# Fitting a nanobody to the loops of TsaE

A site made largely of loops poses a double chemical problem. Exposed backbone groups need hydrogen-bond partners when water is displaced, while the hydrophobic side chains between them need close-fitting nonpolar cover. Here the site lies on bacterial TsaE, a tRNA threonylcarbamoyladenosine biosynthesis protein, and the binder is a nanobody. All structures and effects on binding are computed estimates, presumably reasonable but not measured.

Target sequence: MEGEYIVDLEGLKKLAKDLARELKGNEVIFLIGDLGAGKTTFTRFLVEALKPKGEVNVTSPTFAVMNVYPTEKGEVYHADLYRVKNFDFTDFEGSGILIIEWADYLKDLKPDIVVEFEHLDENRRRVRIRRTH

Starting nanobody: QVQLQESGGGLVQAGGSLRLSCAASGNVSSINAMGWYRQAPGKERELVAGINDVLIPNYADSVKGRFTISRDNAKNTVYLQMNSLKPEDTAVYYCAVAVPDPDDEGSNIDYWGQGTQVTVSS

Backbone model:
């Protein structure tokens, strides 16, 4: 599902469901875009499609840097580097799906999937999805 | 509404240790993040350490190896063990918690303690 998409909220949810079906459970996913561009909303839709175990509340990780969401496809490690630029992901690589917001300057970790978000207007986003290999 | 009760600050000589505590009470059915900030005179408030609800910590580079954050989820309490204290650690230390915003899905409400003074003399 590599490509460029122009989506509203329902279209963003569909993209997340389609991506979830392709995930093996060990991917590193970078979410790139400005504040309010849809990164955390996309993460919520993606986690929902991965079938959470129990009640999960997908929110910004804030000053704790990382949230952990158990799903039927394994652990999802949801990180946000907006406030803390230096976090060691060594223990989490390969242990589950690693979703990192604000990762555009991170050099020590290579993504499998990059999702770029661009705000077009109040209701629409441009989303570019690519695999790095 | 969440109330935070901090304790453990004070005056200590360089090389010494202090342990800060912060207990959250009130409407605290779920706490996503707990942590500590500090503000020295004439400086902006900075994050010292944070810890999520599954006990994964993060630290500012300036305190790594000297400070340890921990959290007791049953008591909604966060701790900061501060060892090998230096005069540059002198600051007001603020407890912070992030609680899911029931009115804005995906967002948190941040709560702050009133601060506790830590003074490290040379």
């Amino acid at each position: 599902m590599e490509g460029e998409y122009i989506v509203d909220l329902e279209g963003l949810k569909k993209l997340a469901k389609d991506l979830a079906r392709e995930l093996k459970g060990n991917e590193v996913i970078f979410l790139i875009g400005d504040l309010g561009a849809g990164k955390t909303t996309f993460t919520r839709f993606l986690v929902e499609a991965l079938k959470p175990k129990g009640e999960v509340n997908v929110t910004s990780p804030t000053f704790a840097v990382m949230n952990v969401y158990p799903t039927e496809k394994g652990e999802v490690y949801h990180a946000d580097l907006y406030r803390v630029k230096n976090f060691d992901f060594t223990d989490f690589e390969g242990s589950g799906i690693l979703i990192i917001e604000w990762a555009d300057y991170l050099k020590d970790l290579k993504p499998d999937i990059v999702v770029e978000f661009e705000h077009l207007d109040e209701n629409r986003r441009r989303v570019r999805i690519r695999r790095t290999h | 509404q969440v109330q935070l009760q901090e304790s453990g600050g004070g005056l200590v000589q360089a090389g010494g240790s202090l342990r800060l505590s912060c207990a959250a009470s009130g409407n605290v059915s779920s706490i996503n993040a707990m942590g500590w900030y500090r503000q020295a005179p004439g400086k902006e408030r900075e994050l010292v350490a944070g810890i999520n609800d599954v006990l994964i910590p993060n630290y500012a580079d300036s305190v790594k190896g000297r400070f340890t954050i921990s959290r007791d989820n049953a008591k909604n309490t966060v701790y900061l063990q501060m060892n090998s204290l230096k005069p540059e650690d002198t600051a007001v230390y603020y407890c912070a918690v992030a609680v899911p915003d029931p009115d804005d899905e995906g967002s948190n409400i941040d709560y702050w303690g009133q601060g506790t003074q830590v003074t490290v003399s040379s």

Numbering is sequential along each chain and follows no antibody scheme. Target residues are always marked as such; all others are the binder's.

At the start, A33, Y37, L47, A96 and A98 surround target F63, while N52, N58, G106 and N108 hydrogen-bond to the target backbone nearby. A script makes each candidate by applying replacements to the running best, initially this starting design.

1. A98→Y and G106→K alter CDR3, where A98 rests against target F63 and G106 shares a backbone hydrogen bond with target S60. The variant is predicted to bind far more weakly than the running best. No reliable pose emerges. Tyrosine may crowd the target's ring, but its effect cannot be separated from the lysine's.

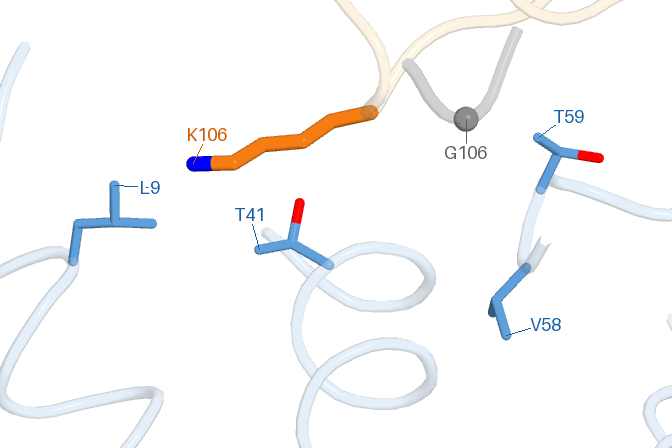
G106→K, with the old residue in gray, the new in orange, and target L9, T41, V58 and T59 in blue. These views use one predicted model apiece and draw its polar contacts as dashes; the discussion ignores those that don't recur across predictions.

2. A98→I and G106→T put β-branched side chains at the same contacts with target F63 and S60. Predicted binding after these replacements is greatly reduced. The complex is again uncertain; extra bulk at 98 is a possible common cause.

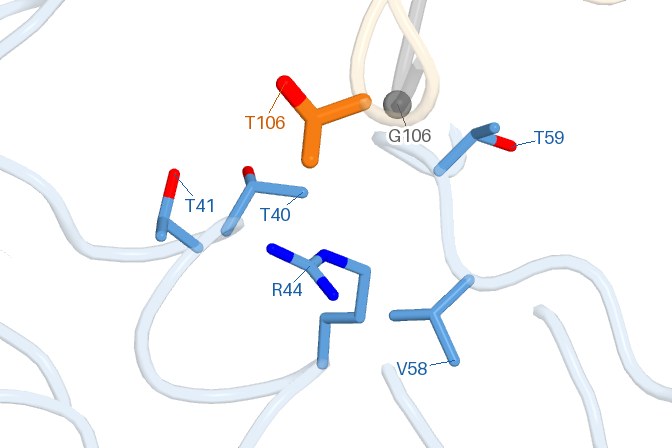
G106→T with target T40, T41, R44, V58 and T59.

3. G35→M adds a long side chain to a CDR1 position that only grazes target F63. The computed effect on binding is strongly unfavorable. Although no dependable pose results, this lone replacement suggests that glycine leaves room the target's ring needs.

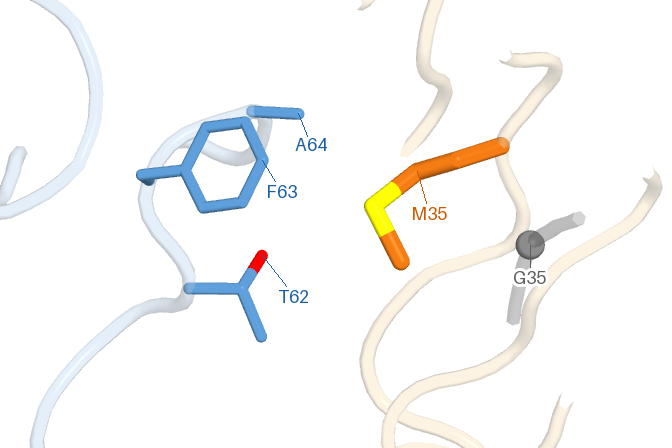
G35→M beside target T62, F63 and A64.

4. I51→Y and P100→L replace residues in faint contact with target A64 and N57, respectively. This candidate is expected to bind much more weakly than the running best. Its placement is unresolved, so contacts offer no explanation. A bulkier CDR2 or a less rigid CDR3 could be responsible.

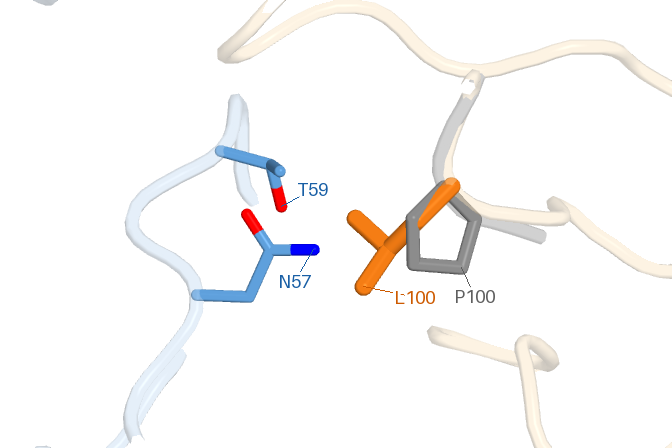
P100→L laid onto the earlier design's pose, with target N57 and T59.

5. G50→L enlarges a CDR2 residue that brushes target F63, and S107→N changes one that brushes target T59. Modelled binding falls steeply. There is no trustworthy complex to inspect, but leucine may intrude on the space around the ring.

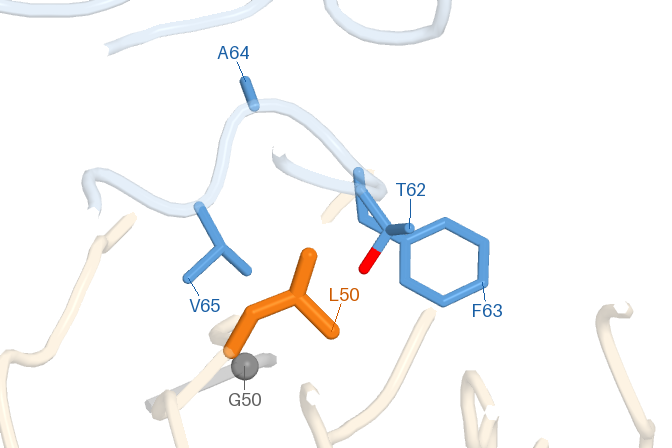
G50→L with target T62, F63, A64 and V65.

6. A98→M lengthens a side chain lying against target F63, while S107→T adds a methyl group near target T59. The predicted effect on binding is unfavorable. M98 reaches target T62 as well as F63, T107 stays marginal, and N58 trades its hydrogen bond to target A64 for packing. Flexible methionine may be easier to accommodate than tyrosine or isoleucine, yet still too large.

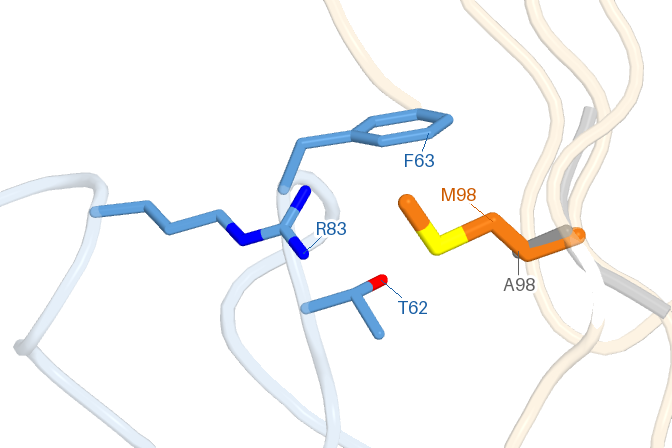
A98→M among target T62, F63 and R83.

7. G50→S and I51→L are modest changes to residues that lightly touch target F63 and A64, respectively. The variant is predicted to bind far more weakly than the running best. It finds no convincing pose. Even serine may be too big at 50, though altered branching at 51 could also matter.

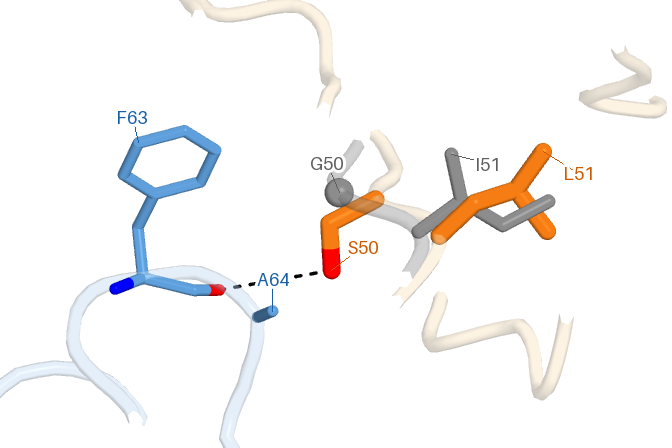
G50→S and I51→L beside target F63 and A64.

8. G50→D puts a charge at the edge of target F63, and I56→S shortens the side chain covering target F92. Computed binding is sharply reduced. The binder's position becomes uncertain. Burying a carboxylate and giving up hydrophobic cover are both plausible costs.

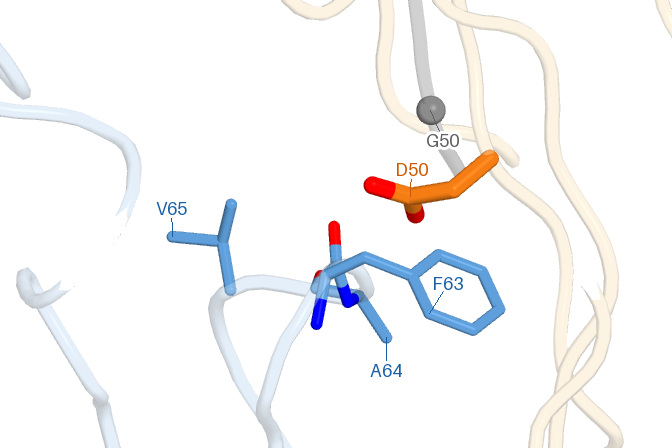
G50→D with target F63, A64 and V65.

9. N58→Y replaces an amide that hydrogen-bonds to the backbone of target F63 and A64 and lies against target V65 and F87. The modelled effect on binding is strongly unfavorable. Tyrosine keeps the packing and adds target V84, but loses the hydrogen bonds. Extra nonpolar contact apparently cannot pay for leaving that backbone without its partner.

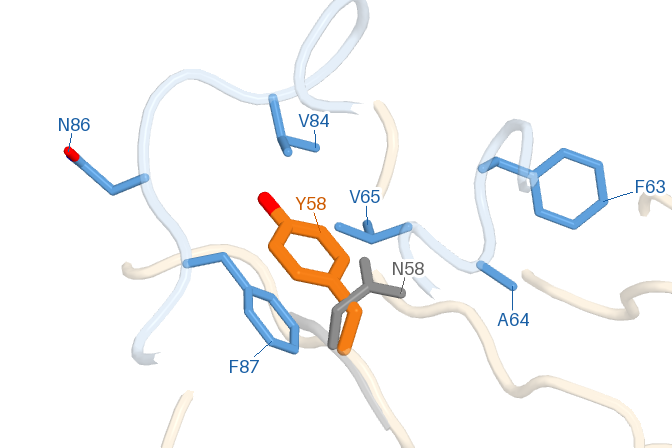
N58→Y with target F63, A64, V65, V84 and F87.

10. S107→Q changes a glancing contact with target T59, and N108→T replaces a hydrogen-bond partner of the target S60 backbone. Binding is expected to be about on par with the running best, which remains the starting design. Q107 stays peripheral, while T108 gives up the hydrogen bond and leans on target T62, perhaps an even exchange.

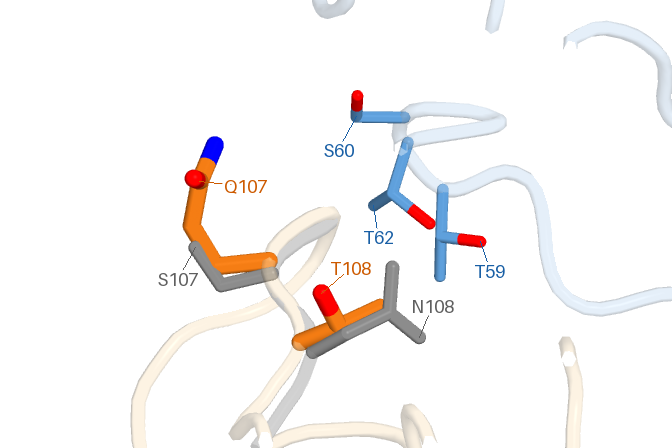
S107→Q and N108→T near target T59, S60 and T62.

11. G35→Y and I51→W bring aromatic rings to positions that scarcely meet target F63 and A64, respectively. Predicted binding is greatly reduced. No clear pose is found. Crowding at 35 would agree with candidate 3, and tryptophan may add to it.

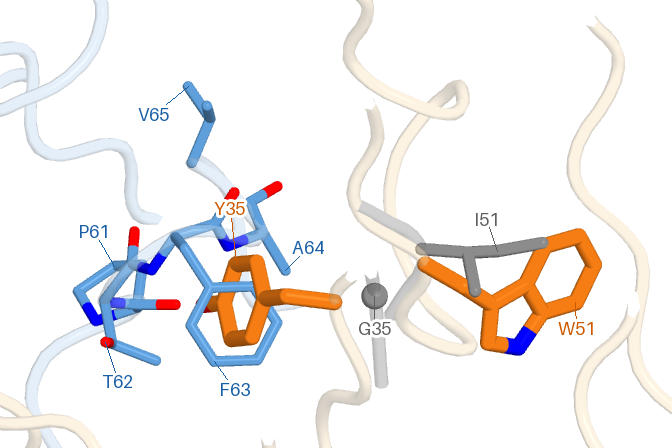
G35→Y and I51→W laid onto the earlier design's pose, with target P61 through V65.

12. N32→K replaces a CDR1 residue hydrogen-bonded to target T59. The predicted effect on binding is favorable, and this candidate becomes the running best. Lysine bonds to the backbone of target N57 instead, A33 gains contact with target T62, and G106 adds hydrogen bonding to target S60. The longer reach may help the loops settle. N58 trades its bond to target A64 for packing, as in candidate 6, so that trade alone seems not to decide the outcome.

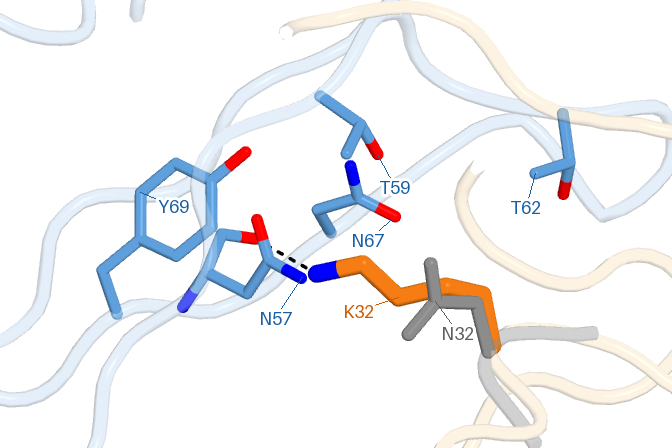
N32→K with target N57, T59, T62, N67 and Y69.

13. A96→P changes a residue touching target F63, and D110→E lengthens one that forms a salt bridge with target R83. The variant is predicted to bind more strongly than the running best, and both replacements are carried forward. P96 keeps the ring contact, and E110 joins it while holding the salt bridge. Packing against target T62 passes from A33 and A98 to N108, and K32 loses its bond to target N57. Fuller enclosure of the ring may explain the gain, though neither replacement is tested alone.

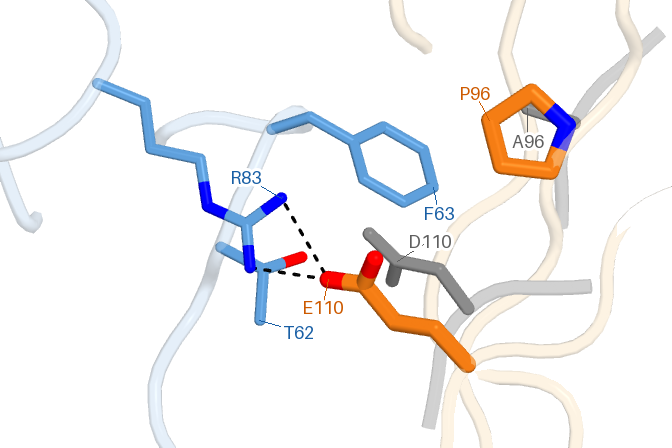
A96→P and D110→E with target T62, F63 and R83.

14. N58→I removes the amide that, in the running best, again bonds to the backbone of both target F63 and A64. P100→R replaces a proline now resting on target N57 and T59. Modelled binding drops sharply. I58 retains only packing, against target V65 and F87, and R100 keeps only target N57. The E105 salt bridge to target R44 and the G106 backbone bond to target S60 also disappear. Losing the amide probably hurts, as in candidate 9, and arginine may unsettle CDR3.

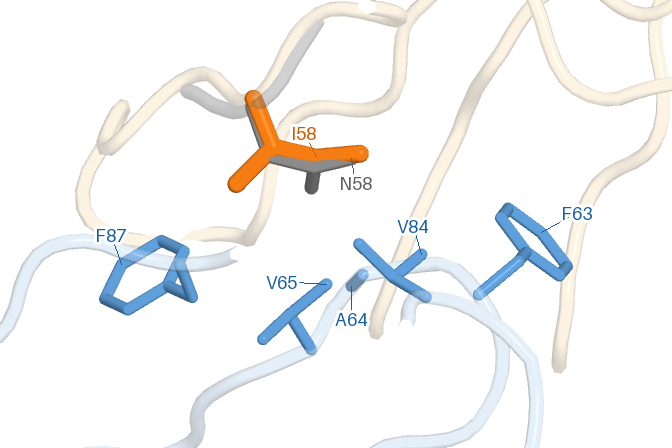
N58→I with target F63, A64, V65, V84 and F87.

15. N52→L and G106→P replace residues bonded to the backbone of target M66 and S60, respectively. The computed effect on binding is strongly unfavorable. No credible pose remains. Leucine has no polar side chain, and proline restricts the backbone and lacks an NH, so either could break the pairing.

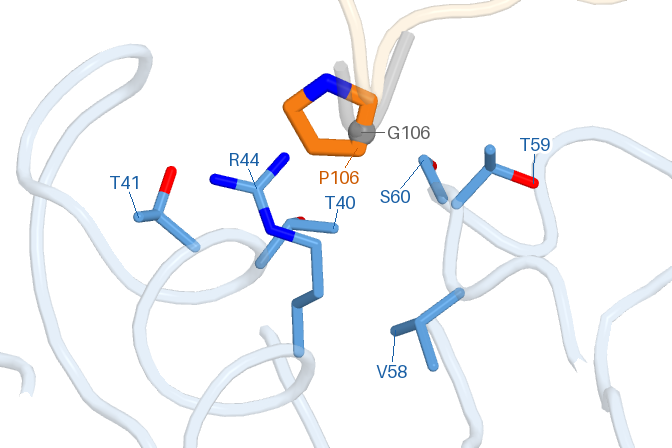
G106→P with target T40, T41, R44, T59 and S60.

16. E105→P removes a glutamate that lies along target R44 and pairs with its charge. E110→D restores the shorter acid where glutamate meets target F63 and R83. This candidate is expected to bind more weakly than the running best. P105 hardly reaches target R44, D110 keeps its salt bridge but leaves the ring, and N108 loses contacts with target T59 and T62. Either replacement could account for the decline.

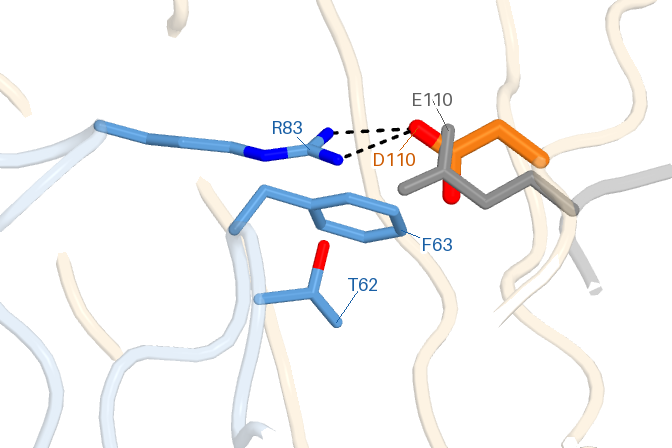
E110→D with target T62, F63 and R83.

17. D104→I changes a residue with no persistent target contact, and G106→V adds a side chain where the backbone pairs with target S60. Predicted binding is improved, and both replacements are kept. V106 preserves the backbone bond and nestles against target T40 and R44 on a helix, while I104 still makes no lasting contact. The new packing is a plausible cause, though an indirect contribution from 104 is possible. Since valine fits, the similarly shaped threonine in candidate 2 may have mattered less than its partner, A98→I.

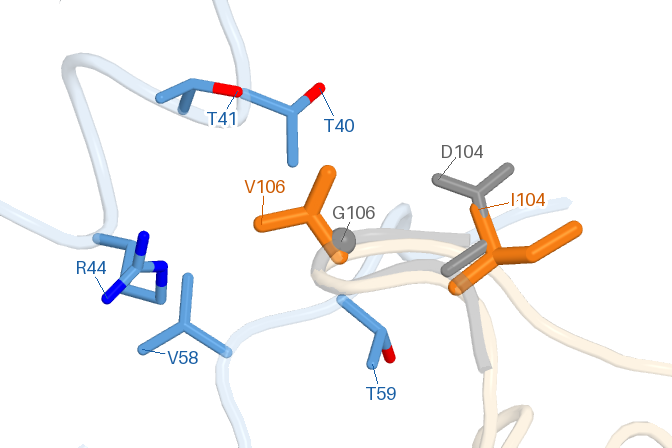
D104→I and G106→V with target T40, T41, R44, V58 and T59.

The overall best is candidate 17, which carries N32→K, A96→P, D104→I, G106→V and D110→E. It has a confidently modelled interface and is predicted to bind far better than the start.

Final nanobody: QVQLQESGGGLVQAGGSLRLSCAASGNVSSIKAMGWYRQAPGKERELVAGINDVLIPNYADSVKGRFTISRDNAKNTVYLQMNSLKPEDTAVYYCPVAVPDPDIEVSNIEYWGQGTQVTVSS

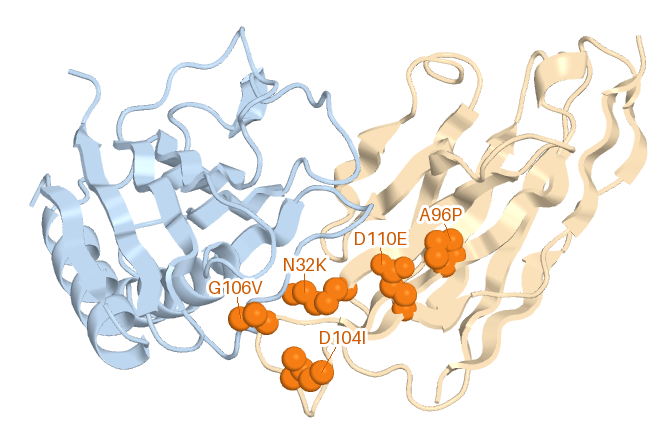
The whole final complex, with the target pale blue, the binder pale orange and side chains that differ from the start as orange spheres.

The predictions favor a snug pocket for target F63, lined by A33, Y37, L47, P96, A98 and E110. They favor keeping G35, G50 and A98 small: every candidate enlarging one fares worse, although only 35 is tested alone.

Along the target backbone, they favor the short amides N52 and especially N58, where aromatic or aliphatic substitutes are best avoided; 108 appears more tolerant. Lysine is preferred to asparagine at 32, though the final contacts do not explain why.

At the rim, the favored design has hydrophobic V54, I56 and P100 against target V68, F92 and T59, respectively, and glutamates at 105 and 110 facing target R44 and R83. Position 106 appears to suit a compact nonpolar side chain that leaves the backbone free to pair with target S60, which argues against proline. Overall, the predictions favor added packing where it spares both the pocket's space and the backbone pairing around it.